Single edits to a nanobody against the S4 domain protein YaaA

The surface that this nanobody covered on YaaA, a bacterial S4 domain protein, consisted of the end of a helix and the loop residues beyond it. A phenylalanine and a leucine offered a hydrophobic patch, with glutamates, asparagines, arginines and a lysine nearby. Binding was never measured, and every structure and outcome described here was computed by a model that predicts structures.

The target sequence was: MKEKIFLTSEYMTLGQMLKEASIISSGGQAKWFLAENSVFVDGELENRRGRKLYSGMMIEIPSYGTYFIAKQASDAAE

The starting nanobody sequence was: QVQLVETGGGLVQAGGSLRLSCAASGNISRILHMGWFRQAPGKQRELVAAITSRGRAVYADSVKGRFTISRDNTKGSVYLQMNSLKPEDTAVYYCAALEYLSDDNSELYWGRGTQVTVSS

Co-folded model of the target and the binder:
Amino acid sequence: MKEKIFLTSEYMTLGQMLKEASIISSGGQAKWFLAENSVFVDGELENRRGRKLYSGMMIEIPSYGTYFIAKQASDAAE
Amino acid sequence: QVQLVETGGGLVQAGGSLRLSCAASGNISRILHMGWFRQAPGKQRELVAAITSRGRAVYADSVKGRFTISRDNTKGSVYLQMNSLKPEDTAVYYCAALEYLSDDNSELYWGRGTQVTVSS
């Protein structure tokens, strides 16, 4: 399953992305999730909930899906 | 600091089996995730399998049902049992370990790699 996650600023953290994608219900759950699940950012293992994610990055989470970080259309037109 | 050393690679006929081992040394207490990646000539490095400290494994679609990753946390070792090998499995196989330091800091370690060659 592929899903776009739209930025409202220059970046979001991996913890925020997990919440935005409804994988976790609060930011506090991100540390546990990243310890219990293999997560890949642009093909590399990642376990930092503070990892900054910028437009163009791809996050793969087996059993949950693939998430592509994108700018909002209004931001991209500028 | 962590050092990773792979062993068990070699030449094998298609349909054969190999078992790769990776030993982690140094300060291994903070390693949460370990895995195997591979790179064939002219291709990008790709995931083969990864495993959490509690033993939850994930696999690339191309190897599911044929490869099994396992881990011994006491030794800091990770293993890859490769069965039903195909010529397209030919690659350098790299061990990887991800050390958790903080929410903003981690360290990804790589081994030197071990060659696996599957002849038809």

Residues were numbered sequentially along each chain, without an antibody numbering scheme. In the starting model, the nanobody's first two binding loops, CDR1 and CDR2, met the target around Leu34 to Asn37. Its framework lay against target Phe40 and Leu45, and its third loop, CDR3, ran along the target from Leu45 to Gly50. Each design made one edit to the parent sequence, meaning the best nanobody found up to that point, and was compared with it.

Ser102Asp, in CDR3, was predicted to be neutral. Serine and aspartate both only grazed target Arg48, so the added negative charge found no salt bridge. A few contacts shifted elsewhere with no net benefit, and the edit was not kept.

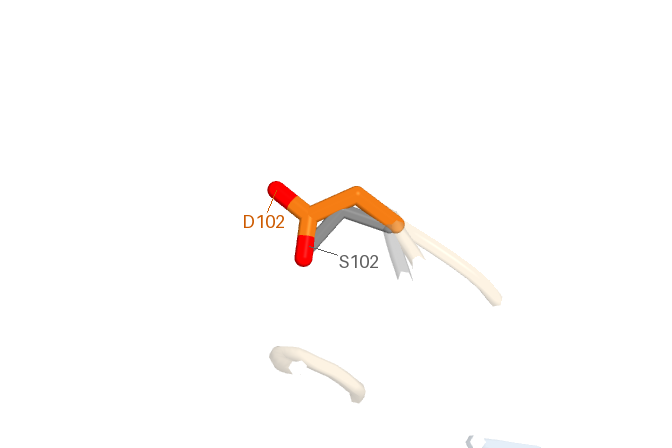
Ser102Asp is shown with the old side chain in gray and the new one in orange; target residues, blue in the close-ups, are too distant to appear here. Here and below, any dashes link polar atoms that lie close in one sampled model; the description keeps to bonds found in a majority of the models.

Ser106Leu, also in CDR3, gave a much poorer predicted binder. The serine had rested against target Arg48 and formed a hydrogen bond with it, whereas with leucine the model could not place the nanobody reliably. Leucine is larger and has no hydroxyl, so it may have been a poor fit for a small polar site.

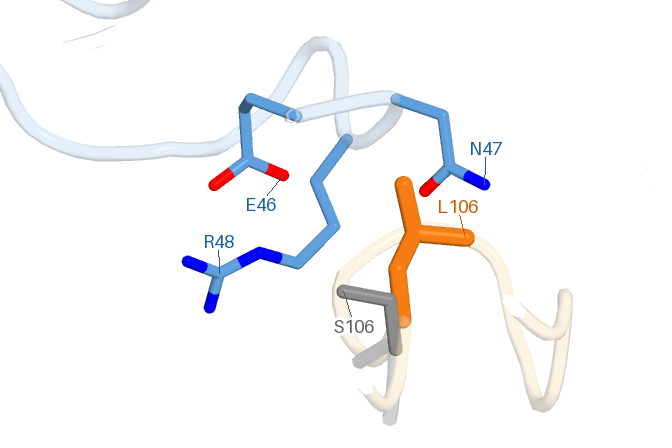
Ser106Leu is overlaid on the parent's pose, beside target Glu46, Asn47 and Arg48.

Ser102Gly left predicted binding essentially unchanged and was not adopted. Glycine stayed at the fringe of target Arg48, and the only loss was the contact of binder His33 with target Ala35. Since both adding a charge and removing the side chain were tolerated, the serine probably contributed little.

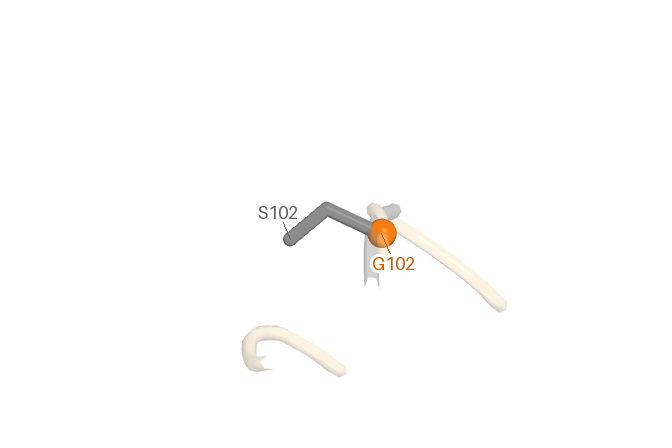
Ser102Gly is shown with no target residue near enough to be drawn.

Leu98Pro, near the start of CDR3, was predicted to be strongly deleterious. The leucine had lain across target Leu45, Glu46 and Asn47, and the proline variant yielded no trustworthy complex. Proline has less reach and also restricts the backbone, and either property could have been responsible.

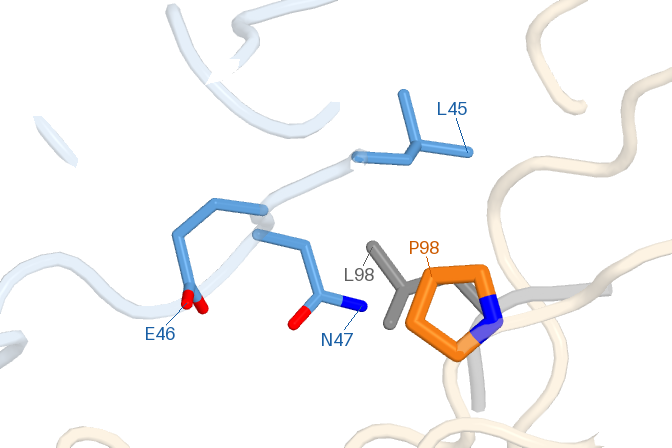
Leu98Pro is shown with target Leu45, Glu46 and Asn47.

With Tyr100Leu, in CDR3, the nanobody became a far poorer predicted binder. The tyrosine had spanned target Lys31 and Asn47, but leucine reached only Asn47, and a new contact between binder His33 and that asparagine did not compensate. An aromatic ring offers a broad face to the long side chain of a lysine, which may be why tyrosine suited this position.

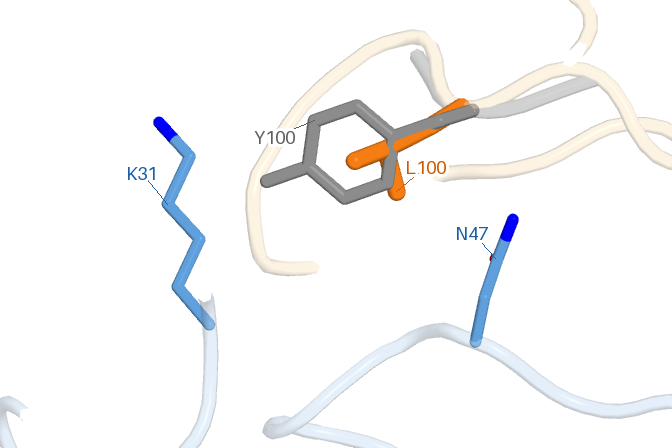
Tyr100Leu is shown with target Lys31 and Asn47.

Ser106Thr was predicted to be highly deleterious. Threonine touched target Asn47 and Arg48 but, despite keeping a hydroxyl, did not make the serine's hydrogen bond to Arg48. Contacts also rearranged farther away, with binder Leu32, Val58 and Tyr100 leaving target Ala35, Phe40 and Lys31, respectively. One extra methyl group seemed enough to shift the nanobody, which, together with the leucine result, suggested that space here was tight.

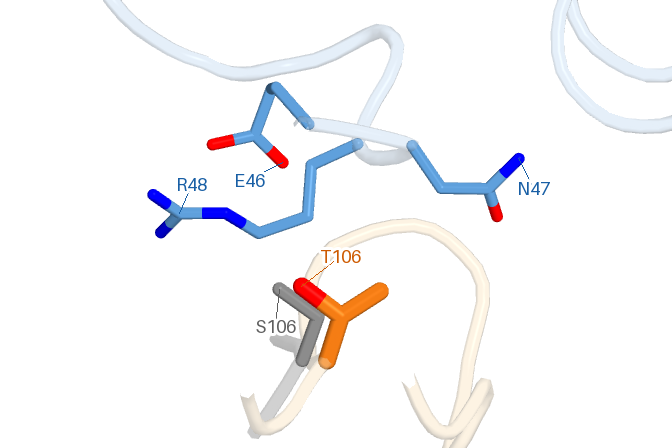
Ser106Thr is shown with target Glu46, Asn47 and Arg48.

Leu108Trp, toward the end of CDR3, produced a much poorer predicted binder. The leucine had only skimmed target Glu44 and Leu45, yet with tryptophan the model found no dependable binding arrangement. A light contact does not guarantee spare room, and the large indole ring may not have fitted.

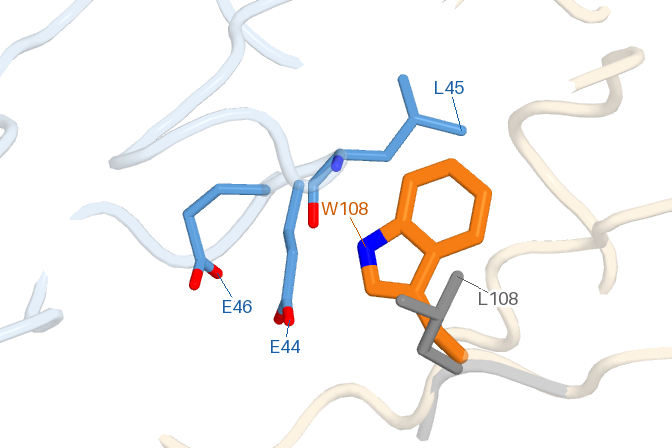
Leu108Trp is overlaid on the parent's pose, beside target Glu44, Leu45 and Glu46.

Asn105Asp, in CDR3, was neutral in the prediction and was not kept. Both side chains made only marginal contact with target Arg48, and no other contact changed. As at binder position 102, placing an acid near an arginine was not enough to create a salt bridge.

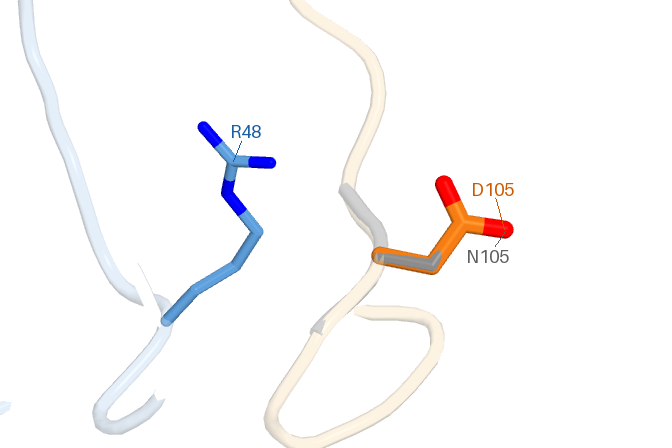
Asn105Asp is shown with target Arg48.

The Leu98Val design was a far poorer predicted binder. Where leucine had covered target Leu45 through Asn47, valine left the placement of the nanobody uncertain. Valine is also hydrophobic, but it is shorter and branches nearer the backbone, so length and shape appeared to matter here.

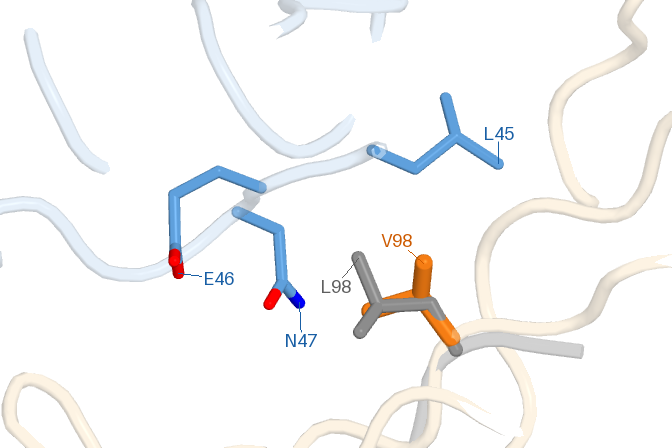
Leu98Val is shown with target Leu45, Glu46 and Asn47.

Leu108Val was predicted to be deleterious. Valine settled against target Leu45, which leucine had only brushed, while binder Phe37 moved from that residue to target Phe40. Binder Asp103 gained a salt bridge to target Lys31, but binder Val58 and Tyr100 lost their contacts with target Phe40 and Asn47. The closer local contact may have come at the expense of the wider fit.

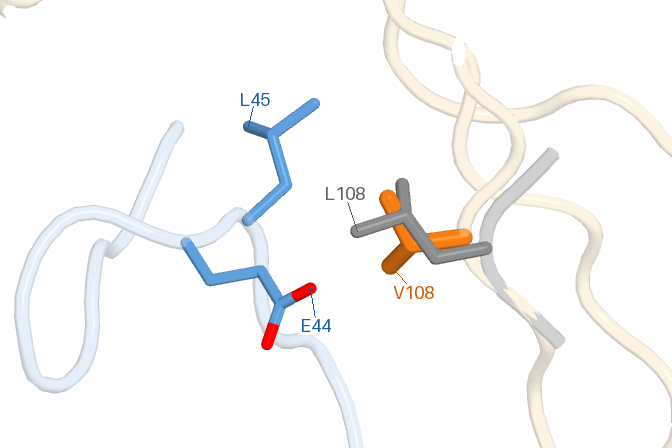
Leu108Val is shown with target Glu44 and Leu45.

Asp104Thr, in CDR3, gave a better predicted binder. The aspartate had hardly engaged target Arg48 and Gly50, whereas threonine made a backbone hydrogen bond to Arg48 and sat against Gly50. Its neighbor, binder Asp103, gave up a backbone hydrogen bond to target Arg49. Glycine leaves the target's main chain exposed, and a small uncharged residue may have lain against it more easily than a carboxylate. This design became the parent sequence.

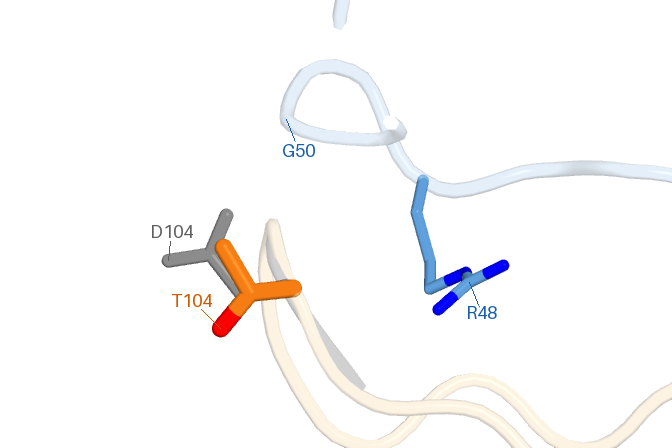
Asp104Thr is shown with target Arg48 and Gly50.

Leu98Gly, made on the new parent sequence, was predicted to be severely deleterious. It removed the whole side chain that had covered target Leu45, Glu46 and Asn47, and no reliable complex emerged. Lost packing was a likely cause, perhaps compounded by a more flexible loop.

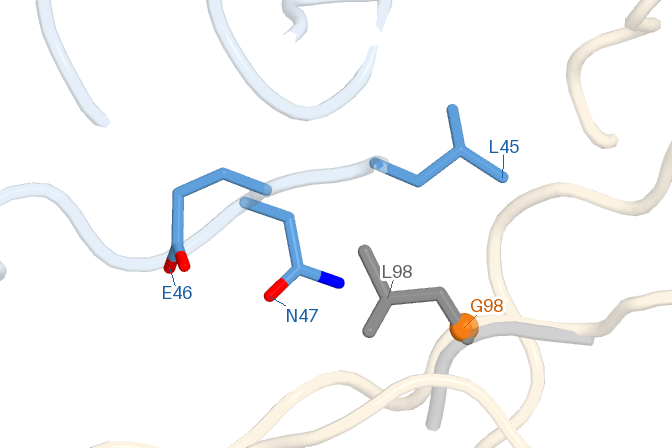
Leu98Gly is overlaid on the parent's pose, beside target Leu45, Glu46 and Asn47.

His33Val, in CDR1, made the nanobody a much poorer predicted binder. The histidine had formed a hydrogen bond to the backbone of target Leu34 while touching Ala35 and Leu45, thereby linking the helix and loop parts of the site. With valine, the model could not settle on a binding position. A short nonpolar side chain cannot make that bond and probably could not span the same distance.

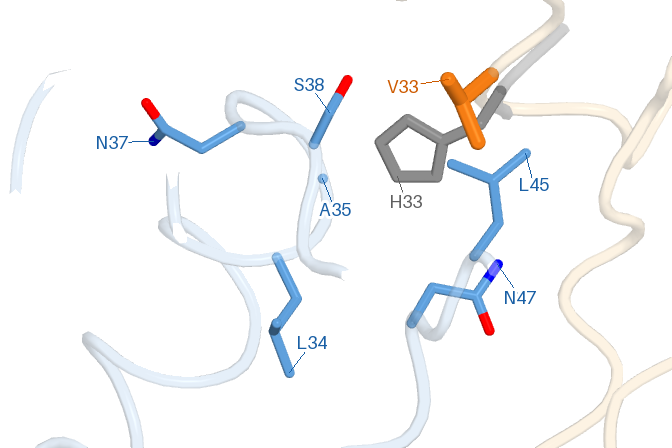
His33Val is shown with target Leu34, Ala35, Asn37, Ser38, Leu45 and Asn47.

Leu32Gln, at the adjacent CDR1 position, was predicted to be beneficial. Glutamine preserved the leucine's contact with target Ala35 and added a hydrogen bond to target Asn47, and binder Glu99 gained a backbone hydrogen bond to the same asparagine. Glutamine has a short hydrocarbon stem and a polar amide tip, which plausibly suited a position between an alanine and an asparagine. The edit was carried forward, so the parent sequence now held Leu32Gln/Asp104Thr.

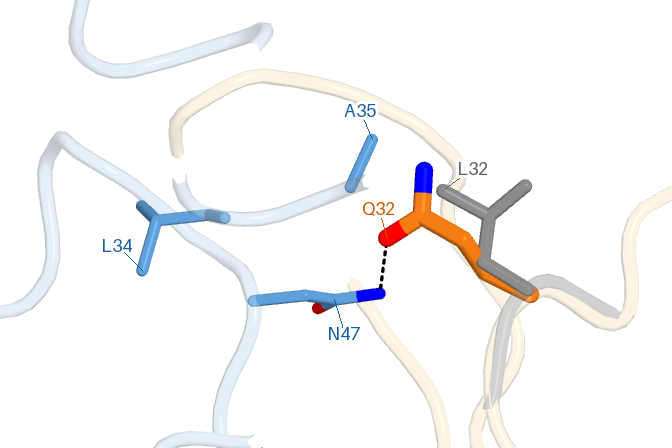
Leu32Gln is shown with target Leu34, Ala35 and Asn47.

Leu98Met yielded a poorer predicted binder. Methionine still covered target Leu45, Glu46 and Asn47, while binder Ser106 switched its hydrogen bond from target Arg48 to Asn47. A flexible, unbranched chain could apparently reach the same partners as leucine without reproducing its fit.

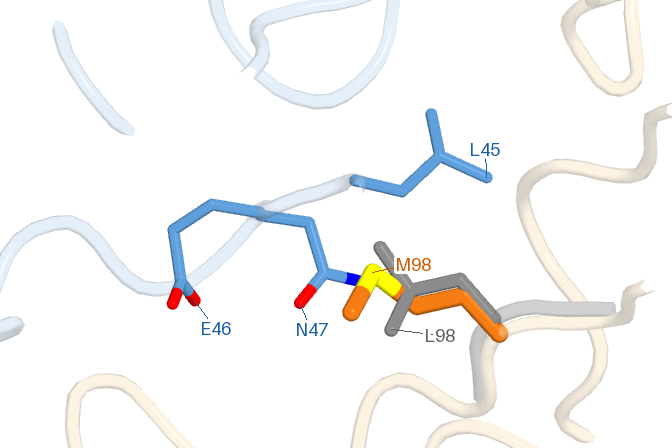
Leu98Met is shown with target Leu45, Glu46 and Asn47.

For Ile51Tyr, in CDR2, the predicted effect was strongly deleterious. Isoleucine had only grazed target Ser38, and tyrosine made no consistent target contact. The losses came elsewhere: binder His33 left target Ala35, and binder Arg56 and Glu99 lost their hydrogen bonds to target Asn37 and Asn47. This isoleucine usually points into the body of a nanobody, so a bulky replacement may have disturbed the support beneath the loops.

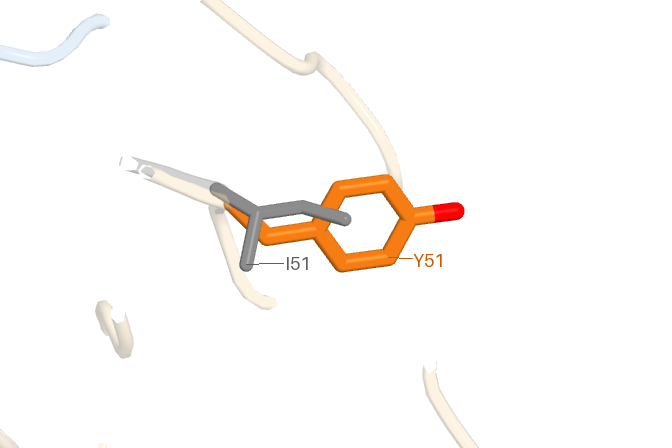
Ile51Tyr is shown with no target residue within drawing distance.

The Asp103His design, edited in CDR3, was neither a better nor a poorer predicted binder, and the parent sequence stood. Histidine lost the salt bridge to target Arg49 but still lay against that residue, kept the backbone hydrogen bond to target Gly50 and added one to Arg49. Binder Ser106 also gained a hydrogen bond to target Asn47. Either the salt bridge was worth little or the new bonds offset its loss.

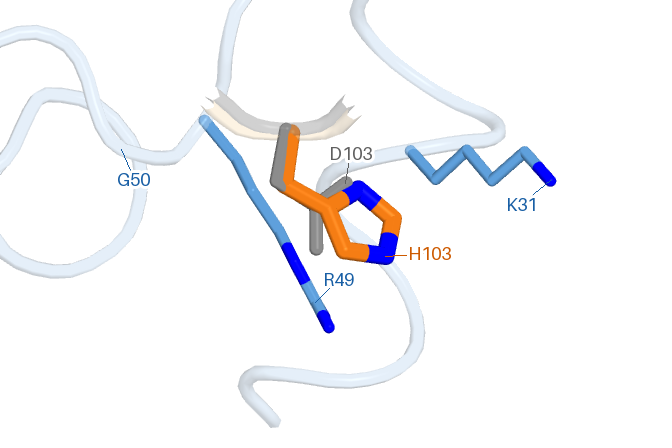
Asp103His is shown with target Lys31, Arg49 and Gly50.

Leu98His was predicted to be highly deleterious. Histidine retained contact with target Leu45, Glu46 and Asn47 and even formed a hydrogen bond to Asn47. However, binder Glu99 lost its own bond to that asparagine, and binder Ser106 lost its bond to target Arg48. The polar ring may have disrupted its neighbors in a space better filled by leucine.

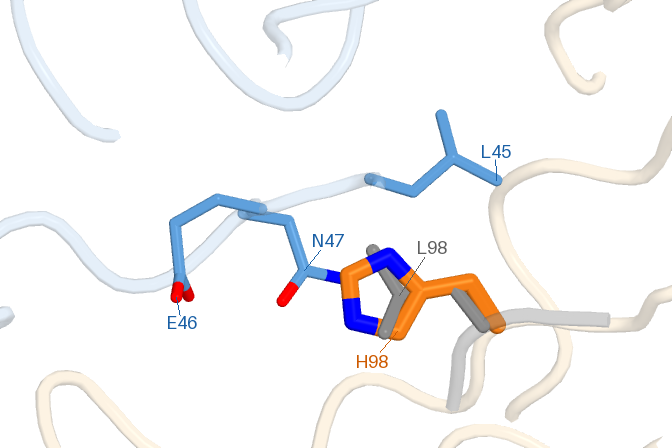
Leu98His is shown with target Leu45, Glu46 and Asn47.

Thr104Asp, which restored the starting residue, was predicted to be neutral. The backbone hydrogen bond to target Arg48 and the packing against Gly50 gave way to marginal contacts, and binder Ser106 lost its hydrogen bond to Arg48. The contacts did not explain why these losses cost so little. Threonine may have mattered less once Gln32 was present, but it stayed in the parent sequence.

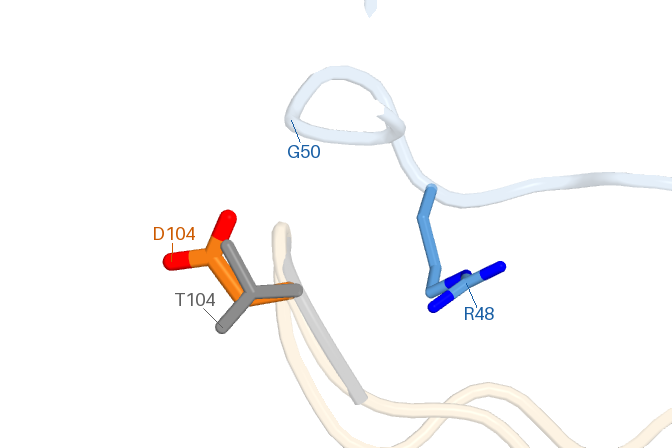
Thr104Asp is shown with target Arg48 and Gly50.

The best design overall was Leu32Gln/Asp104Thr, a far better predicted binder than the starting nanobody, with a confidently modelled interface.

Its sequence was: QVQLVETGGGLVQAGGSLRLSCAASGNISRIQHMGWFRQAPGKQRELVAAITSRGRAVYADSVKGRFTISRDNTKGSVYLQMNSLKPEDTAVYYCAALEYLSDTNSELYWGRGTQVTVSS

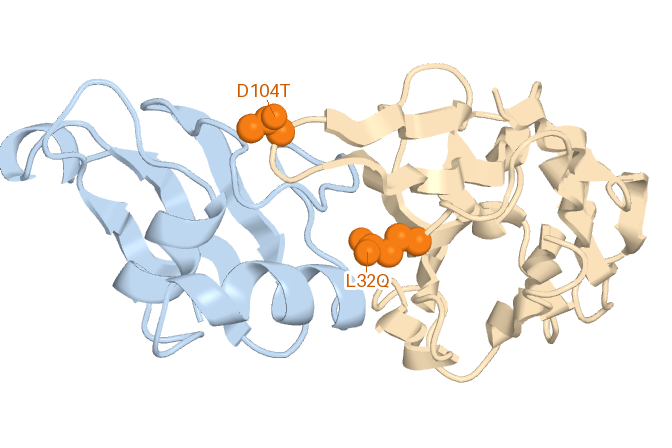
The whole final complex is shown with the target in pale blue, the nanobody in pale orange and the Leu32Gln/Asp104Thr side chains as orange spheres.

Taken together, the predictions favored a binder that fitted closely along target Leu45 to Gly50 while also holding the end of the helix. They preferred leucine at binder position 98, where smaller, polar and unbranched replacements all did worse. They also favored histidine at 33 to link target Leu34 and Leu45, tyrosine at 100 to reach target Lys31, and serine at 106 beside target Arg48. The serine's small size may have counted for more than its hydrogen bond, which one design lost without penalty. Gains came from uncharged polar residues: glutamine at binder position 32, bonding to target Asn47, and threonine at 104, although its advantage was not evident once the glutamine was in place.

Around this center, the final model placed binder Phe37 and Leu47 on the hydrophobic patch and paired binder Arg45 and Arg54 with target Glu44 and Glu36, though no edit tested those positions. Binder positions 102, 103 and 105 tolerated the changes tried, and extra acids near target Arg48 brought no predicted gain. The predictions argued against enlarging binder Ser106, shortening Leu108, or putting large aromatic rings at 51 or 108, even though the original residues at those two positions had made only light contact with the target when edited.